Q: MlaC, the intermembrane phospholipid transport system binding protein of Haemophilus influenzae, presents a site where greasy side chains sit among polar groups and exposed loop backbone. How can a binder cover the former while satisfying the latter?

The target sequence is ETSPYVLMQQAADKLFSDIQANQSKIKQDPNYLRTIVRNDLLPYVNLEYAGSKVLGSYYKSTSAEQREKFFKTFGELIEQKYAQALTNYSNQKIQIESEKELGDNNFINIRVNIIQANGVAPILLYFKWRKGNKSGEWKVYDMVGAGVSMLEDTIKNWVGILNKQGIDTLITKMQQSASQPIIFNQ

The starting 89-residue minibinder is SPLEEYKKEYSKLQYKYLKIYNILLWQDEPDKKELRELYKKIKKLRKKLEKAYEKVKKEGASESIKKDYEELMKKIRRMERRLERIFSQ

A: We can compare each binder mutant with the incumbent, the best design so far. All structures and binding outcomes here are computed, and none rests on an experiment.

Q: What does Q14Y+W26M do?

A: This mutant is expected to be a weaker binder, so the start stays. In the binder's first helix, Q14 hydrogen-bonds to target Q116 and touches I123, while W26 lies against target L77, I78, K81 and M150. The mutant cannot be placed reliably. Losing the broad indole ring may matter, but neither mutation is isolated.

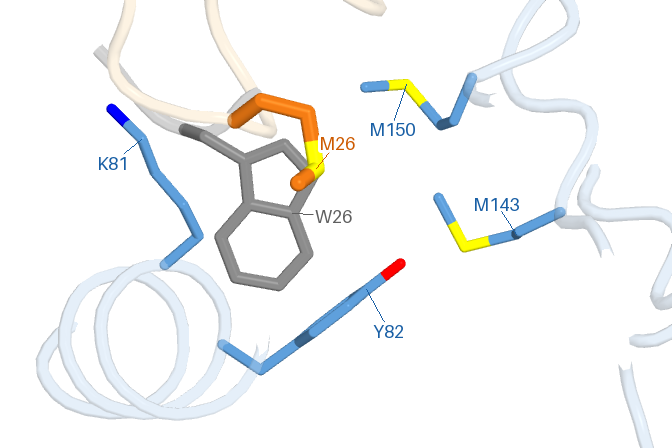
W26M near target K81, Y82, M143 and M150, with the old binder overlaid on the new pose, the old side chain gray, the new orange and target residues blue. In every panel, a dashed line is a polar contact in that particular model; some don't hold up in repeat predictions, and the text doesn't count them.

Q: And R82Q+R85K?

A: A stronger binder is expected, and it becomes the incumbent. In the third helix, Q82 keeps the hydrogen bond to target N88 with a shorter, neutral side chain. K85 trades a bond to target N185 for contact with I183. Elsewhere, binder D28 gains a salt bridge to target K173, so the benefit may be partly indirect.

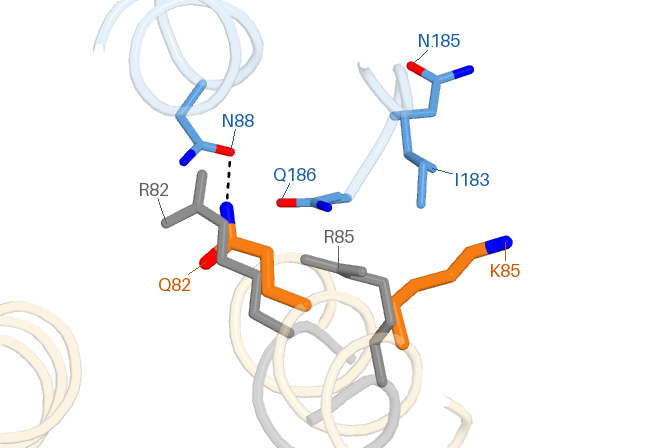
R82Q+R85K with target N88, I183, N185 and Q186.

Q: How does Y15E+D68Q fare?

A: It is expected to be a much weaker binder and is dropped. Binder Y15 rests on target A146 and bonds to its backbone, while the backbone of binder D68 bonds to target N118. Both positions meet target loops, but no trustworthy pose emerges to show what changes.

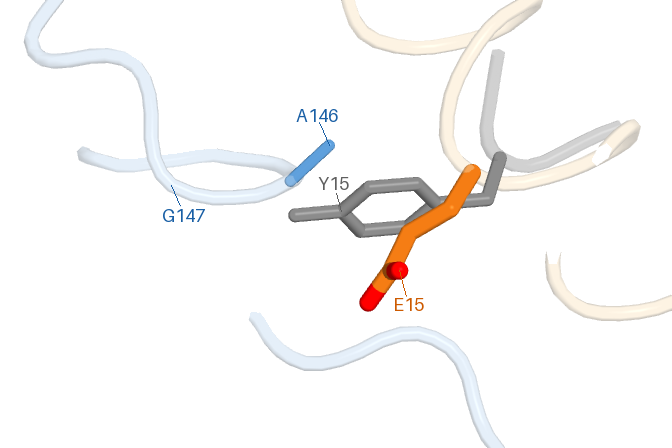
Y15E beside target A146 and G147.

Q: What about Y15E+N22L+I42V?

A: This one is expected to be a stronger binder, and all three mutations carry forward. N22 bonds to the backbone of target G145; L22 instead nestles against target M143, G145, V148 and M150, a largely nonpolar patch that plausibly suits leucine. E15 only grazes target A146, and position 42, in the second helix, makes no lasting contact. Y15E is evidently tolerable in this company.

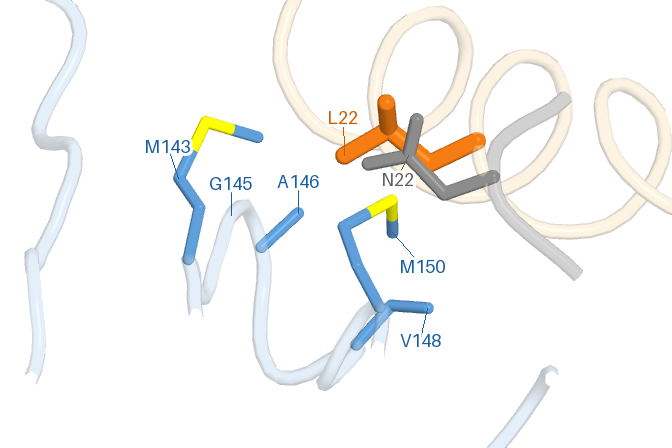
N22L among target M143, G145, A146, V148 and M150.

Q: What happens with W26T+Q82T?

A: Predicted binding is about the same, and the incumbent stays. W26's contacts with target L77, K81 and W158 give way to T26 touching target M150 and bonding to D153 and N157. Binder position 82 switches its hydrogen bond from target N88 to N185. New polar contacts may offset the lost ring.

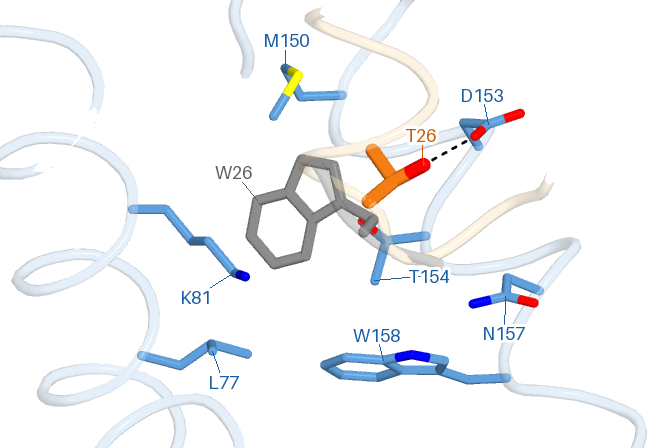
W26T with target L77, K81, M150, D153, N157 and W158.

Q: And S11G+Q14E+F87L?

A: The prediction is a far weaker binder, with no dependable pose. In the incumbent, S11 skims target V120 and A121, Q14 bonds to target Q116, and F87 has no stable partner on the target. Glycine could loosen the first helix, and glutamate could put charge against target I123, but their effects cannot be separated.

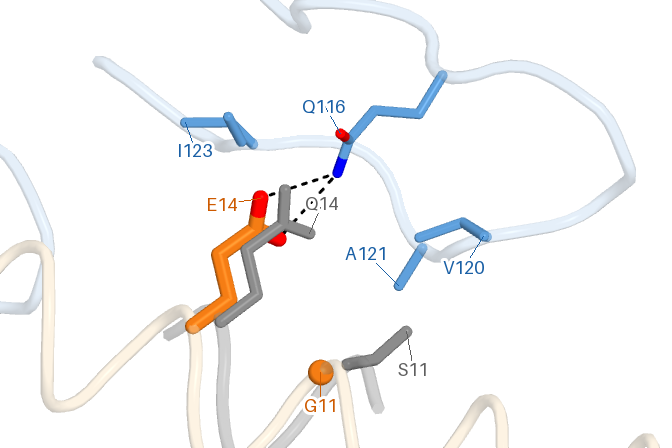
S11G+Q14E near target Q116, V120, A121 and I123.

Q: How about S11V+L18T?

A: It too is expected to be a much weaker binder, and its placement is uncertain. Binder L18 covers target G145 and A146, which a shorter threonine may fail to reach. Both new residues also branch at the beta carbon, which helices generally disfavor.

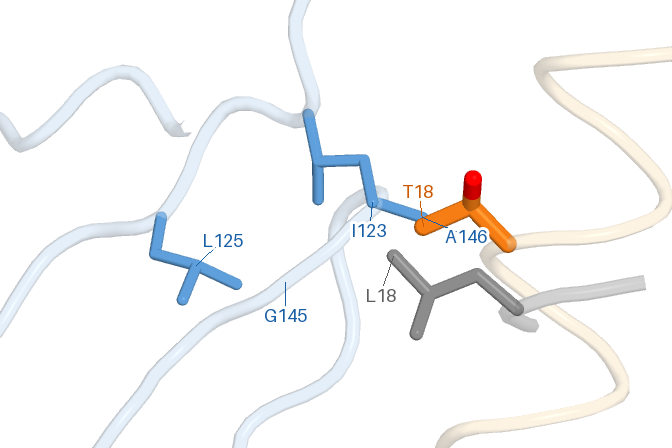
L18T with target I123, L125, G145 and A146.

Q: What does K7N+E71K give?

A: A weaker binder is predicted. N7 preserves K7's bond to the backbone of target N118, and K71 touches that residue as E71 does. Binder K75, however, loses contact with target V120. Extra positive charge one turn from K75 might disturb it, though the contacts leave the cause open.

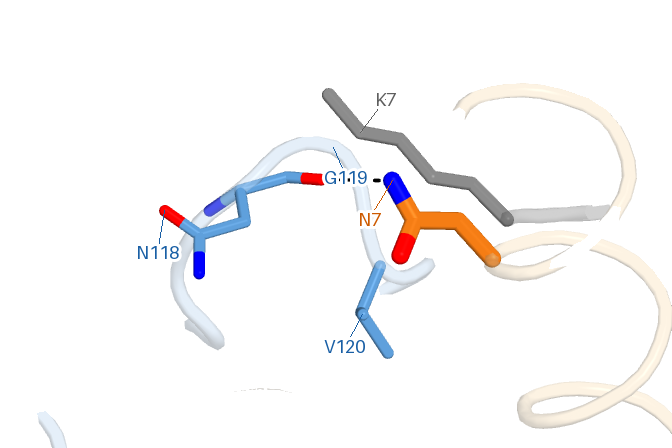
K7N beside target N118, G119 and V120.

Q: And D28G+K75M?

A: The mutant is expected to be a stronger binder and takes over as incumbent. M75 meets target V120 as lysine does, but without a charge beside that greasy side chain. In the binder's loop, D28 brushes target K173, whereas G28 brushes target N157. Binder Y21 replaces Q82 in bonding to target N88, and W26's backbone bonds to target N157. Glycine may let the loop resettle, though either mutation could supply the gain.

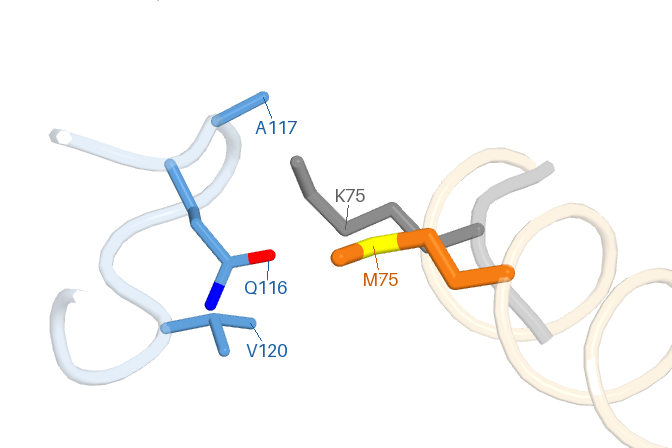
K75M with target Q116, A117 and V120.

Q: What of S64E+E71I+K74E?

A: It should be a comparable binder by prediction, so it is not kept. Third-helix positions 64 and 74 make no persistent target contact before or after. I71 keeps E71's contact with target N118 but not A117, suggesting that the acid is dispensable.

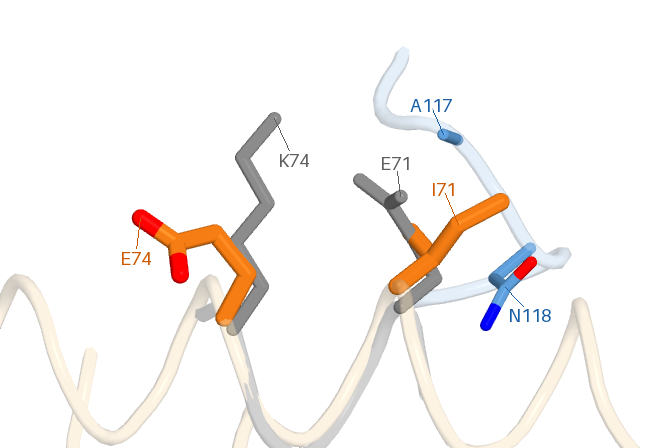
E71I+K74E with target A117 and N118.

Q: And Q14M+E71I?

A: Expected binding is again unchanged. M14 gives up the hydrogen bond to target Q116 but still leans on I123, and I71 still meets target N118. That bond seems optional, at least while position 14 keeps its packing.

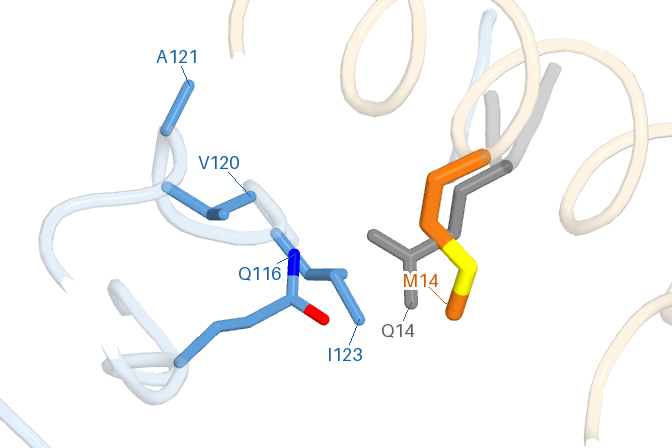
Q14M near target Q116, V120, A121 and I123.

Q: How does D68Q+E71I compare?

A: It is predicted to bind about as well as the incumbent. Q68 retains both the contact and the hydrogen bond with target N118, which I71 also touches. The bond comes from the binder's backbone, which may explain why the side chain can change.

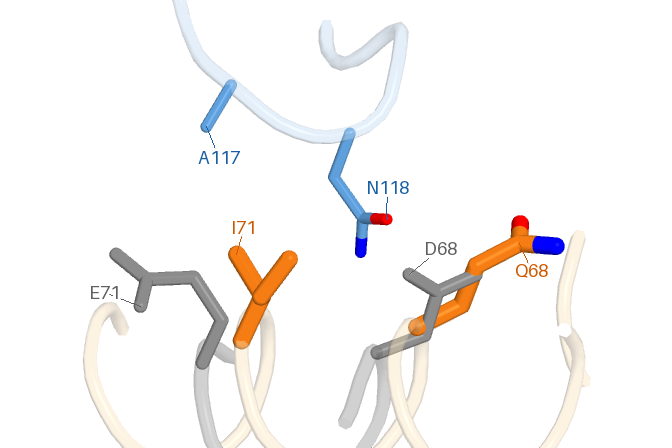
D68Q+E71I beside target A117 and N118.

Q: What about S11V+K19W+W26Y?

A: A far weaker binder is expected. V11 settles on target V120 and A121, W19 spreads beyond target V148 to G145, S149 and M150, and Y26 keeps W26's packing partners while adding target L77 and W158. Yet the pose shifts, parting binder L18 from target A146 and breaking Y21's bond to target N88. Added bulk may displace the helix from a better seat.

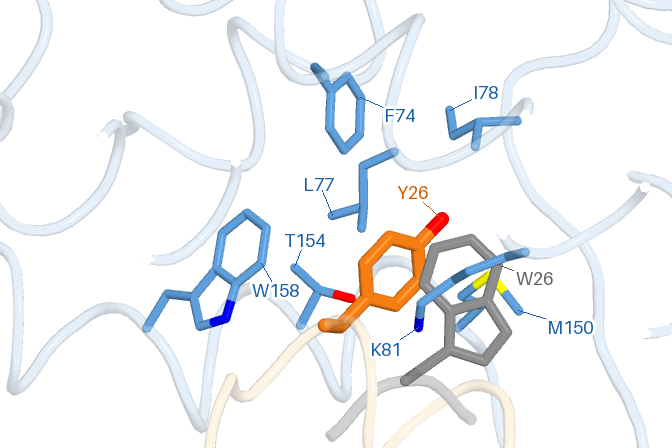
W26Y among target L77, I78, K81, M150 and W158.

Q: And L22S+L72H?

A: This is also expected to be a much weaker binder. L22 covers target G145 and M150, whereas the small, polar S22 reaches only target V148. Position 72 remains marginal, although nearby binder D68 and E71 each lose an interaction with target N118. The result fits a need for nonpolar bulk at 22, but H72 may share the blame.

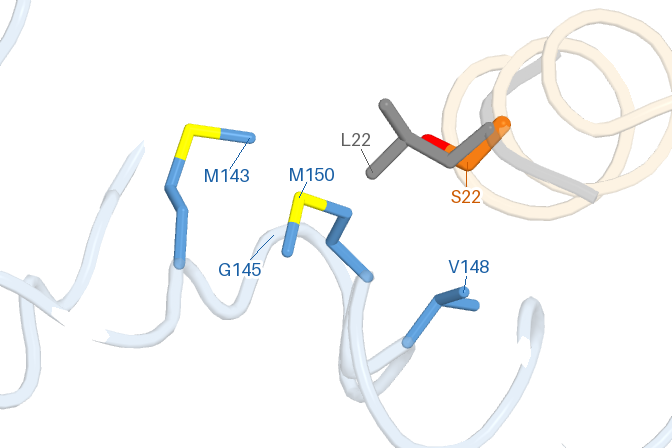
L22S with target M143, G145, V148 and M150.

Q: What does G28T+R78T do?

A: It yields a weaker predicted binder. T28 adds hydrogen bonds to target D153 and N157, but binder W26 loses its backbone bond to target N157 and its contact with I78. Neither residue at 78 holds a target contact. The new bonds may not repay the rearrangement, or threonine may strain the third helix.

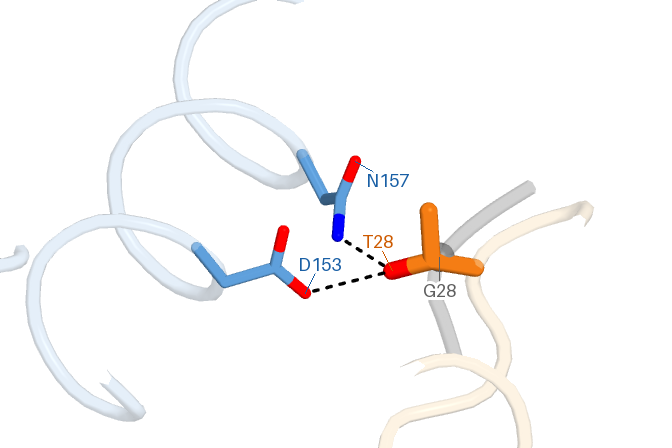
G28T beside target D153 and N157.

Q: How about K7L+I23M+Q82L?

A: Neither a stronger nor a weaker binder is expected. L7 and L82 forfeit hydrogen bonds to the backbone of target N118 and N185 respectively, with L82 resting on target Q186. Position 23 moves from target V148 to D153. New bonds elsewhere, including binder Q27 to target D153, may compensate.

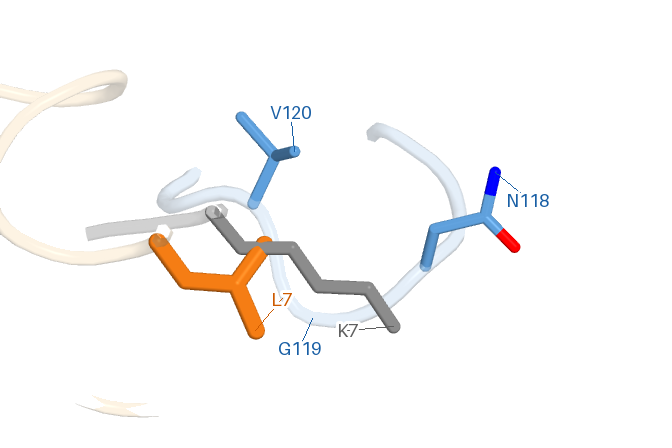
K7L near target N118, G119 and V120.

Q: And I23R+G28L?

A: Modelled binding stays level. R23 keeps contact with target V148 and forms a salt bridge to D153, but approaches the target's positive K156. L28 lies against target D153 and N157, so glycine is not essential here. Binder L22 and W26 lose target M150 and I78 respectively, perhaps cancelling the gains.

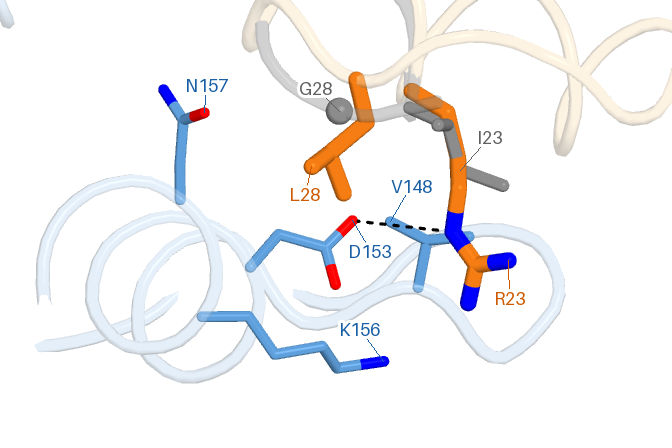
I23R+G28L with target V148, D153, K156 and N157.

Q: What happens with Q27N+R78K?

A: An equally strong binder is expected, more or less. In the loop, N27 keeps Q27's bond to target S177, adds one to K81 and touches W158. Binder K78 newly reaches target Q186. These conservative mutations add contacts with no evident benefit.

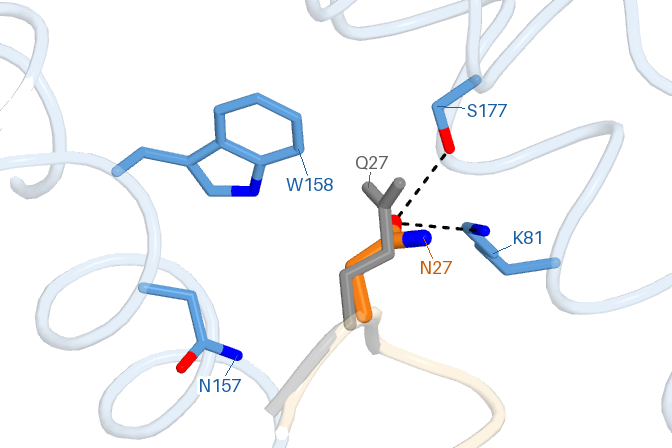
Q27N among target K81, N157, W158 and S177.

Q: And S11I+W26Y?

A: It is expected to be a similar binder, so the incumbent stays. I11 sits more fully on target V120 and A121 than serine does. Y26 leaves target I78 and K81 for V148 and D153, keeping M150 and the backbone bond to N157. Thus neither beta branching at 11 nor tyrosine at 26 seems enough to explain the earlier large losses.

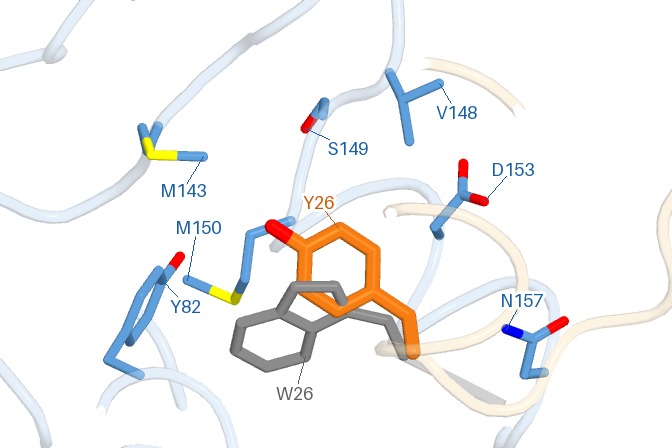
W26Y with target V148, M150, D153 and N157.

Q: Which design is best overall?

A: The one carrying Y15E+N22L+D28G+I42V+K75M+R82Q+R85K. It is expected to be a far stronger binder than the start, and its interface is modelled with confidence.

Its sequence is SPLEEYKKEYSKLQEKYLKIYLILLWQGEPDKKELRELYKKVKKLRKKLEKAYEKVKKEGASESIKKDYEELMKMIRRMERQLEKIFSQ

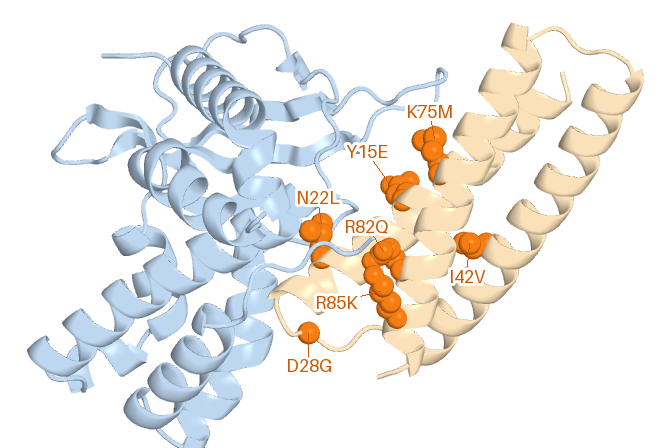
The final complex, with the target pale blue, the binder pale orange and side chains that differ from the start as orange spheres.

Q: What does this target want from a binder?

A: The predictions favor a nonpolar first-helix face, with L18 over target G145 and A146, L22 against target G145 and M150, and W26 by target I78, K81 and M150. Position 26 can also take tyrosine or threonine in some combinations. On the third helix, they favor uncharged M75 at target V120, and Q82 and K85 near target N185. Around these, binder K7 and D68 bond to target N118 and Y21 to target N88, while G28 may give the loop freedom. Several polar positions tolerate replacement.

The predictions discourage small polar residues at 18 and 22, and bulk that shifts the first helix, although these lessons are inferred from combined mutations. Extra contacts alone do not promise stronger predicted binding, especially when they displace existing ones.